# Chemistry of a nanobody interface on the ribonuclease VapC

## The problem posed by the site

The target was the bacterial ribonuclease VapC, the toxin half of a toxin–antitoxin pair; the sequence used may be a single domain of it. The binder was a nanobody, numbered sequentially along its chain rather than by an antibody scheme.

Target sequence: MDPLILLDTSVLVDLLRGHEGCRTALDRAYDEGEQLAAATLTKVELLRGMRSPEKAAVRGLLDALLLVPLDDAVAERAGAYARRYRASHRGVDVPDFVIAATAAHLDAPLWTRNVRHFPMFEGLTAPY

Starting binder: EVQLVESGGGLVQAGGSLRLSCVASGIEFSPFLNAWYRQPPGNERDWVATIMRDRTKYADSVKGRFTVSRDNAKNTLYLQMNSLEPEDTATYYCWDLYDNIWGQGTLVTVSS

The site set two chemical demands side by side. Part of it was greasy and shallow, lined by the target's Leu15, Leu16, Leu26, Ala56, Ala57 and Ala64, with Gly60 offering no side chain at all. Around this lay charge: the acids Asp2, Asp27, Asp31 and Asp63, and the basic Arg23. A binder therefore had to bury hydrophobic surface without leaving charged groups unanswered. The starting nanobody set Trp95 of its third loop on Ala57 and Gly60, and Arg53 and Arg55 of its second loop against the acids.

All structures and all effects on binding described here were computed; none was measured. Each round altered the parent, meaning the best design up to that point.

## The third loop and the first

After L97P and Y98D, the binder was predicted to show a loss in affinity relative to the parent. Both positions lie in the third loop. Leu97 had made only marginal contact with the target's Leu15 and Leu16, while Tyr98 had packed against Arg23. Neither replacement could be placed reliably in the model. Proline's rigidity may have unsettled the loop, but the paired substitutions could not be judged separately. The parent was kept.

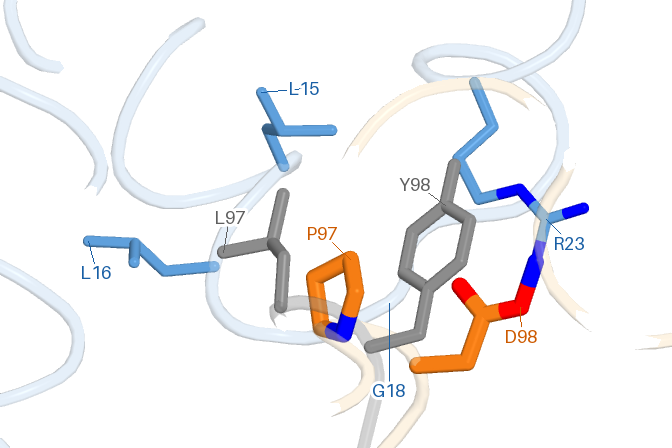
Close-up of L97P and Y98D near Leu15, Leu16 and Arg23 of the target, with the old side chains gray, the new ones orange and the target's residues blue. These views use one predicted model apiece and draw its polar contacts as dashes; the description keeps to bonds found in a majority of the models.

P31S with F32L, in the first loop, merited attention because the pair was predicted to leave binding about where it was. Residue 31 had no steady contact before or after. Phe32 had packed on the target's Leu26; Leu32 packed on Tyr30 instead. One greasy side chain had replaced another, which probably accounts for the small effect. Nearby, the binder's Tyr37 exchanged a hydrogen bond with Asp63 for one to the backbone of Ala56. With no gain predicted, the parent stood.

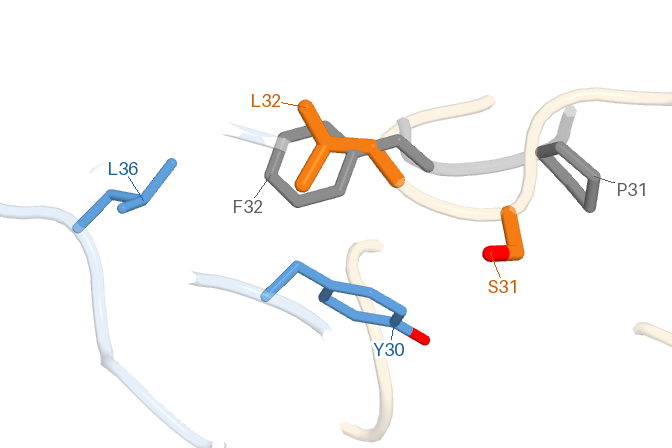
Close-up of P31S and F32L near Tyr30 and Leu36 of the target, with the old binder laid onto the new pose.

For the W95S variant the position was this: it was predicted to bind the target worse. Trp95, in the third loop, had covered the target's Ala57 and Gly60 with a broad aromatic surface. Ser95 had no dependable placement. Serine is small and polar, so it probably could not replace that hydrophobic cover. The parent was retained.

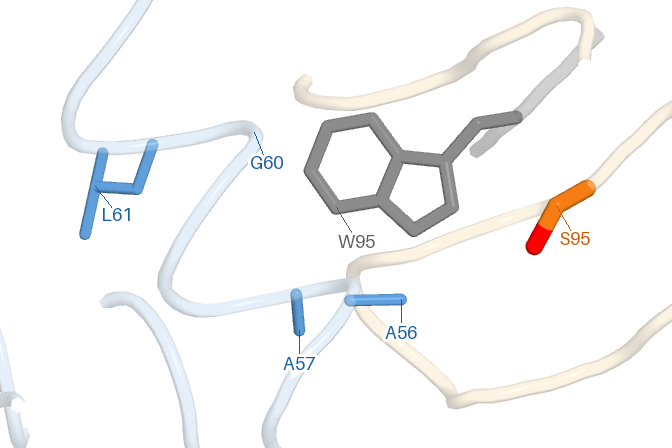
Close-up of W95S near Ala56, Ala57, Gly60 and Leu61 of the target.

## Basic side chains of the second loop

Grafting K57R and Y98D onto the parent was predicted to improve its grip on the target, and the double variant became the new parent. In the second loop, Lys57 had hydrogen-bonded to the backbone of Asp63 and Leu65. Arg57 kept the bond to Asp63 and also packed on Ala64. In the third loop, Asp98 formed a salt bridge with the target's Arg23, where Tyr98 had only packed. Opposite charges suit each other there, a likely contribution, though the two substitutions shared the credit. Trp95 also reached Ala56, and Leu97 packed on Ala57.

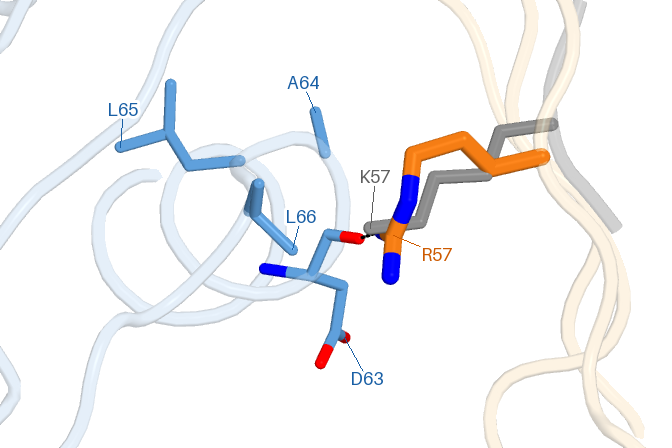
Close-up of K57R near Asp63, Ala64, Leu65 and Leu66 of the target.

Against the target, R53F made for a much worse predicted binder. In this parent, Arg53 of the second loop formed salt bridges with Asp27 and Asp31, hydrogen-bonded to the backbone of Asp27 and packed on Tyr30. Phe53 could not be placed with confidence. The substitution removed a positive charge facing two acids, and the model showed no settled packing in return, which may explain the loss. Arg53 stayed.

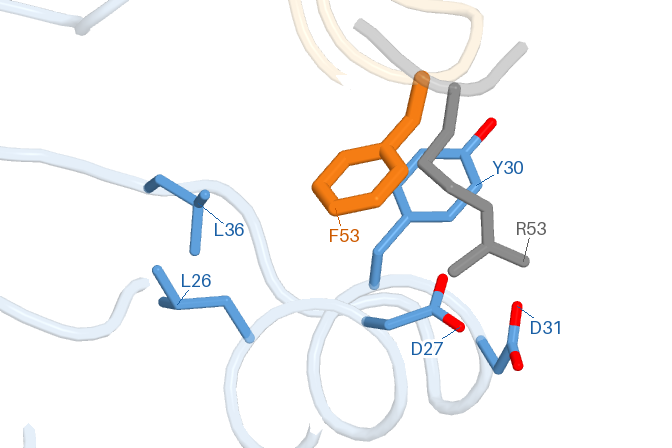
Close-up of R53F near Leu26, Asp27, Tyr30, Asp31 and Leu36 of the target.

Engineered into the same parent, the R53G substitution was predicted to loosen binding greatly. It gave up the same contacts with Asp27, Tyr30 and Asp31, and the model offered no trustworthy arrangement for Gly53. Glycine has no side chain with which to answer the acids or cover the tyrosine, so a large loss was unsurprising. The parent was unchanged.

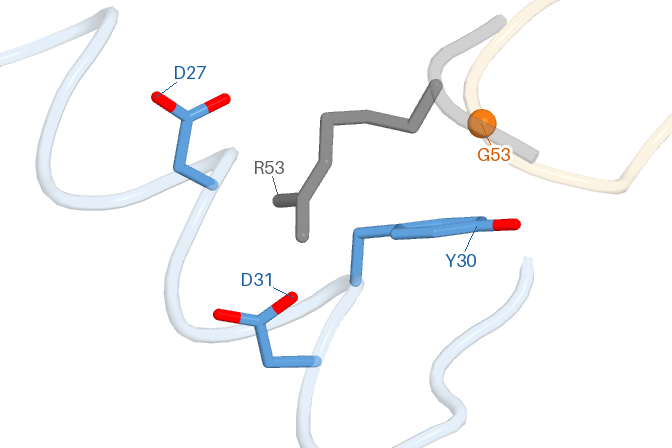
Close-up of R53G near Asp27, Tyr30 and Asp31 of the target.

After R57Q, the binder was predicted to show a loss in affinity relative to the parent. Arg57 had combined a hydrogen bond to the backbone of Asp63 with packing on Ala64; Gln57 had no reliable position. Glutamine is polar but shorter and uncharged, and probably could not sustain both roles. Arg57 was kept.

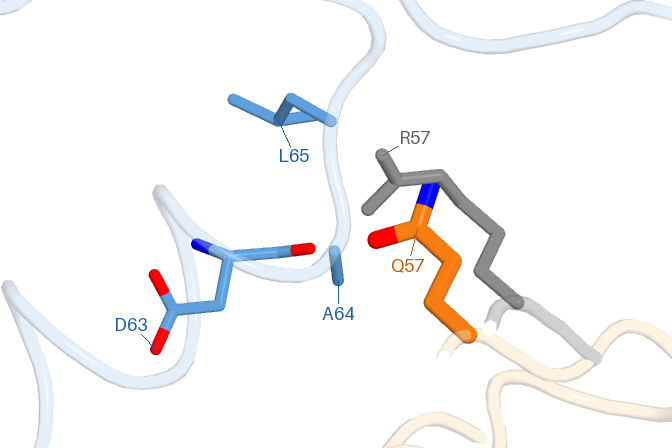
Close-up of R57Q near Asp63, Ala64 and Leu65 of the target.

## The tryptophan and its neighbor

W95M with L97M deserved a look because the pair was predicted to impair binding severely. Trp95 had packed on the target's Ala56, Ala57 and Gly60, and Leu97 on Ala57. Neither methionine settled into a credible position. Methionine is hydrophobic but not aromatic, so greasiness alone may not have been enough at position 95; the share owed to position 97 remained unknown. The parent was not replaced.

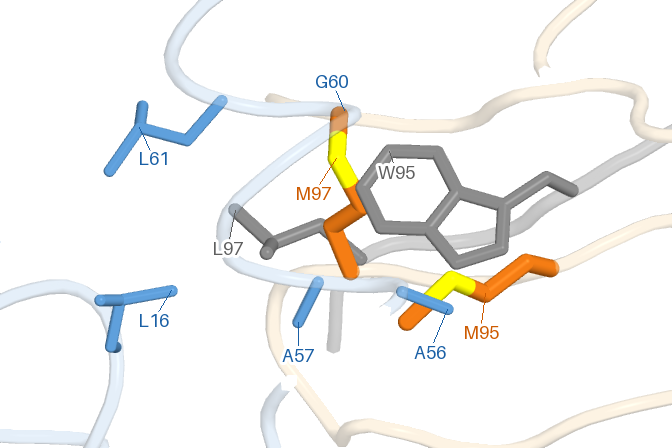
Close-up of W95M and L97M near Leu16, Ala56, Ala57, Gly60 and Leu61 of the target.

For the L97F variant the position was this: it was predicted to bind the target better, and it became the new parent. Leu97 had packed on Ala57, whereas Phe97 packed on Leu15 and Leu16. A larger aromatic side chain in a greasy area probably buried more surface. Elsewhere, the binder's Arg55 gained a salt bridge with Asp2 and lost a hydrogen bond to the backbone of Glu34.

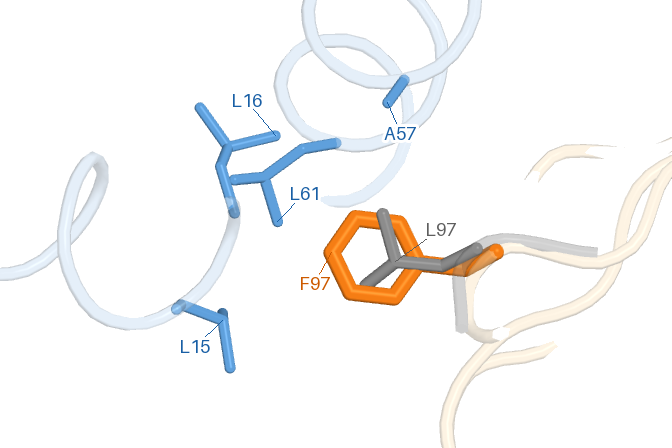
Close-up of L97F near Leu15, Leu16, Ala57 and Leu61 of the target.

Grafting W95Q onto the parent was predicted to loosen its grip on the target greatly. Trp95 had packed on Ala56, Ala57 and Gly60. Gln95 instead hydrogen-bonded to the backbone of Ala56, while the binder's Tyr37 and the backbone of its Arg45 both found hydrogen bonds at the target's Arg59. These polar gains apparently did not repay the lost hydrophobic packing. Trp95 remained.

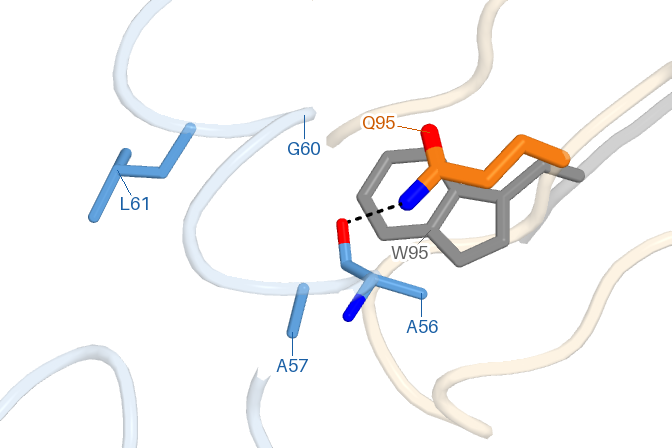
Close-up of W95Q near Ala56, Ala57, Gly60 and Leu61 of the target.

## The second loop against the tyrosine and the acids

Against the target, R53F made for a better predicted binder in the current parent, which it replaced. Arg53 had again bridged Asp27 and Asp31 and packed on Tyr30. This time Phe53 was placed, packing on Arg23, Leu26, Asp27 and Tyr30; broad aromatic packing may have compensated for the lost salt bridges. The earlier attempt at this substitution had fared much worse, and the two parents differed only in Leu97 or Phe97. The contacts did not show why that difference should matter.

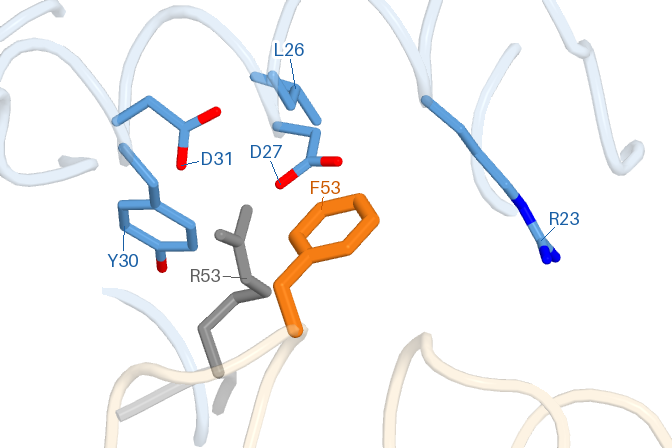
Close-up of R53F near Arg23, Leu26, Asp27, Tyr30 and Asp31 of the target.

Engineered into the new parent, the M52L substitution was predicted to loosen binding. Met52, in the second loop, had packed on the target's Tyr30 and Leu36; Leu52 packed on Ala64. Phe53 lost its contact with Arg23, and Arg55 and Arg57 lost hydrogen bonds to the backbone of Tyr30 and Leu65. Leucine is hydrophobic too, but shorter, and perhaps could not span the same surface. Met52 was kept.

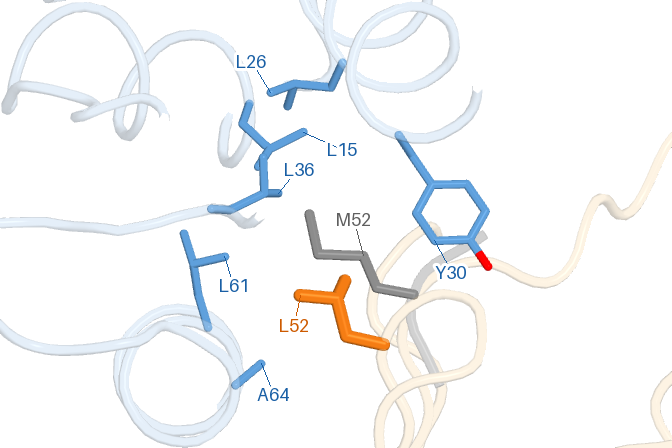
Close-up of M52L near Leu15, Leu26, Tyr30, Leu36, Leu61 and Ala64 of the target.

After M52L and W95Y, the binder was predicted to show a loss in affinity relative to the parent. Leu52 held Tyr30 but not Leu36. Tyr95 packed on Ala56 and hydrogen-bonded to the backbone of Ala57, without tryptophan's contact with Gly60. Tyrosine is aromatic but smaller, which may have cost some cover. M52L had already lowered predicted binding alone, so the share due to W95Y was unclear. The parent stood.

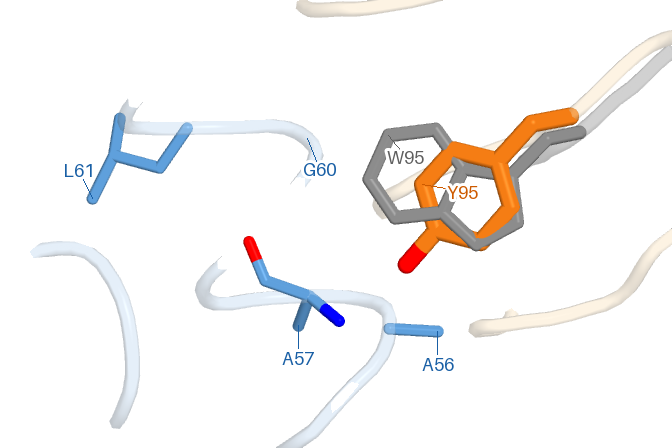
Close-up of W95Y near Ala56, Ala57, Gly60 and Leu61 of the target.

M52L with D54S was of interest because the pair was predicted to impair binding. Asp54, also in the second loop, had sat near the target's Asp31, an unfavorable meeting of like charges. Ser54 removed that charge but made no steady contact, and Leu52 again missed Leu36. Any relief from repulsion evidently did not offset the pair's overall cost. Neither substitution was adopted.

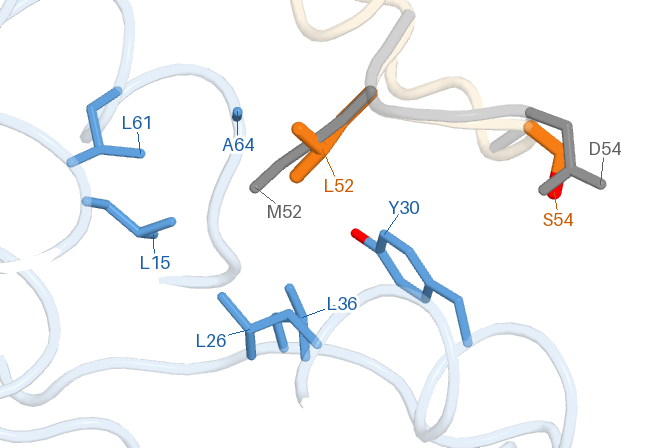
Close-up of M52L and D54S near Leu15, Leu26, Tyr30, Leu36, Leu61 and Ala64 of the target.

For the variant with D54S and W95Y the position was this: it was predicted to bind the target worse. Ser54 only grazed Tyr30, and Arg55 lost its hydrogen bond to that residue's backbone. Tyr95 again exchanged part of tryptophan's packing for a hydrogen bond to the backbone of Ala57. Reduced aromatic cover was a plausible cause, but the two effects could not be separated. The parent was retained.

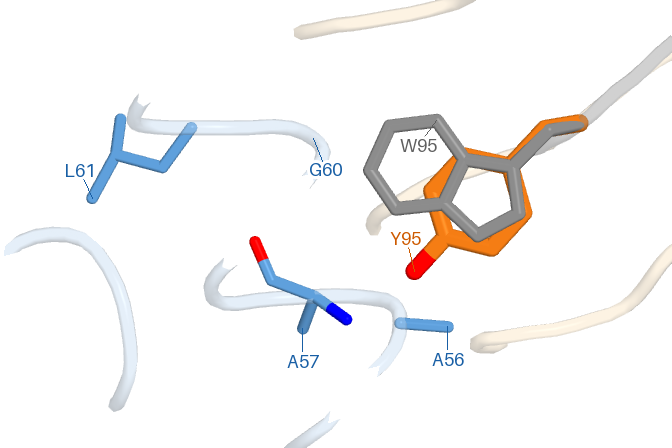
Close-up of W95Y near Ala56, Ala57, Gly60 and Leu61 of the target.

## The margins of the interface

Grafting N100R onto the parent was predicted to loosen its grip on the target greatly. Asn100, late in the third loop, had hydrogen-bonded to the backbone of Pro53. Arg100 bonded to the backbone of Leu16 and packed on Ala57 instead. The larger, charged side chain may have fitted poorly where a small polar one had served, though the contacts alone did not explain so large a drop. Asn100 stayed.

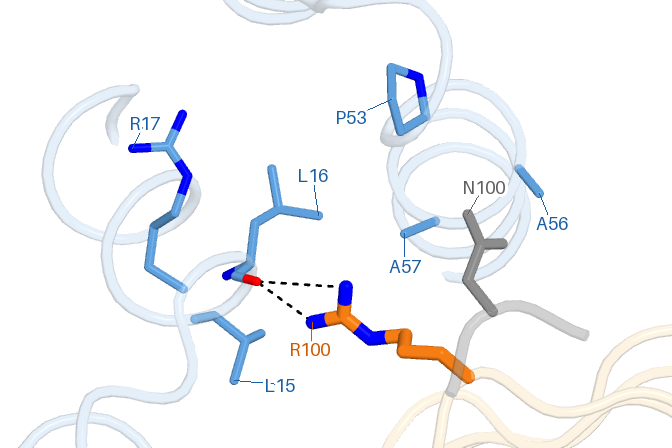
Close-up of N100R near Leu15, Leu16, Arg17, Pro53, Ala56 and Ala57 of the target.

Against the target, S30H made for a much worse predicted binder. Ser30, in the first loop, had scarcely met Arg23, whereas His30 hydrogen-bonded to it. Yet Phe53 lost its packing on Arg23, Met52 moved from Tyr30 to Ala64, and Arg55 lost its bond to the backbone of Tyr30. The bulkier histidine may have disturbed these neighbors, at a cost beyond the value of one new bond. The parent was unchanged.

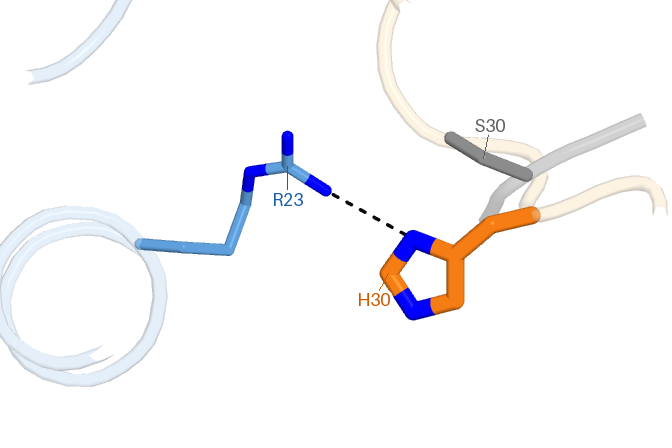
Close-up of S30H near Arg23 of the target.

Engineered into the parent, the F97P and D98S substitutions were predicted to loosen binding greatly. Phe97 had packed on Leu16 and Ala57, and Asp98 had bridged Arg23. Neither replacement had a trustworthy position. Proline lacks an aromatic ring and serine lacks a charge, so both original roles were probably lost, in proportions the pair could not reveal. The parent remained in place.

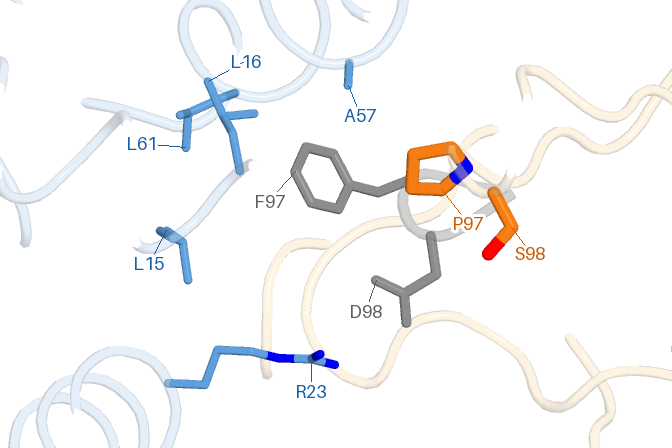
Close-up of F97P and D98S near Leu15, Leu16, Arg23, Ala57 and Leu61 of the target.

## The resulting interface

The best design carried R53F, K57R, L97F and Y98D, and was predicted to bind far better than the starting nanobody. Its modeled interface was confident.

Final binder: EVQLVESGGGLVQAGGSLRLSCVASGIEFSPFLNAWYRQPPGNERDWVATIMFDRTRYADSVKGRFTVSRDNAKNTLYLQMNSLEPEDTATYYCWDFDDNIWGQGTLVTVSS

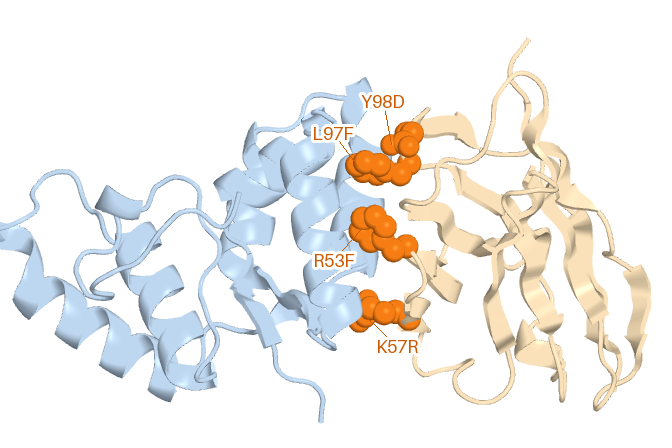
The whole final complex, with the target pale blue, the binder pale orange and the side chains that differ from the start shown as orange spheres.

## What this target wants from a binder

The predictions favored a large aromatic anchor at position 95, over the target's Ala56, Ala57 and Gly60. Tryptophan was never bettered: serine and glutamine failed alone, and methionine and tyrosine fared worse in pairs. At position 97, phenylalanine beside Leu16 and Ala57 was preferred to leucine, while variants with proline or methionine there did worse, always with a second change.

Near Arg23, an acid at position 98 looked suitable, though Asp98 improved predictions only alongside K57R and failed alongside L97P. Position 57 called for a long basic side chain able to reach the backbone of Asp63 and pack on Ala64; glutamine was a poor substitute. Position 53 needed substance, not glycine. Phenylalanine was favored there once Phe97 was present, whereas arginine was preferred before that, so this advice depends on context.

The predictions also favored keeping Met52 against Tyr30 and Leu36, the small Ser30, and Asn100 at the backbone of Pro53. Asp54 was less certain, since its replacement was tested only in pairs. Above all, they advised against trading hydrophobic cover for isolated hydrogen bonds, and against judging a new contact without asking what its neighbors had lost.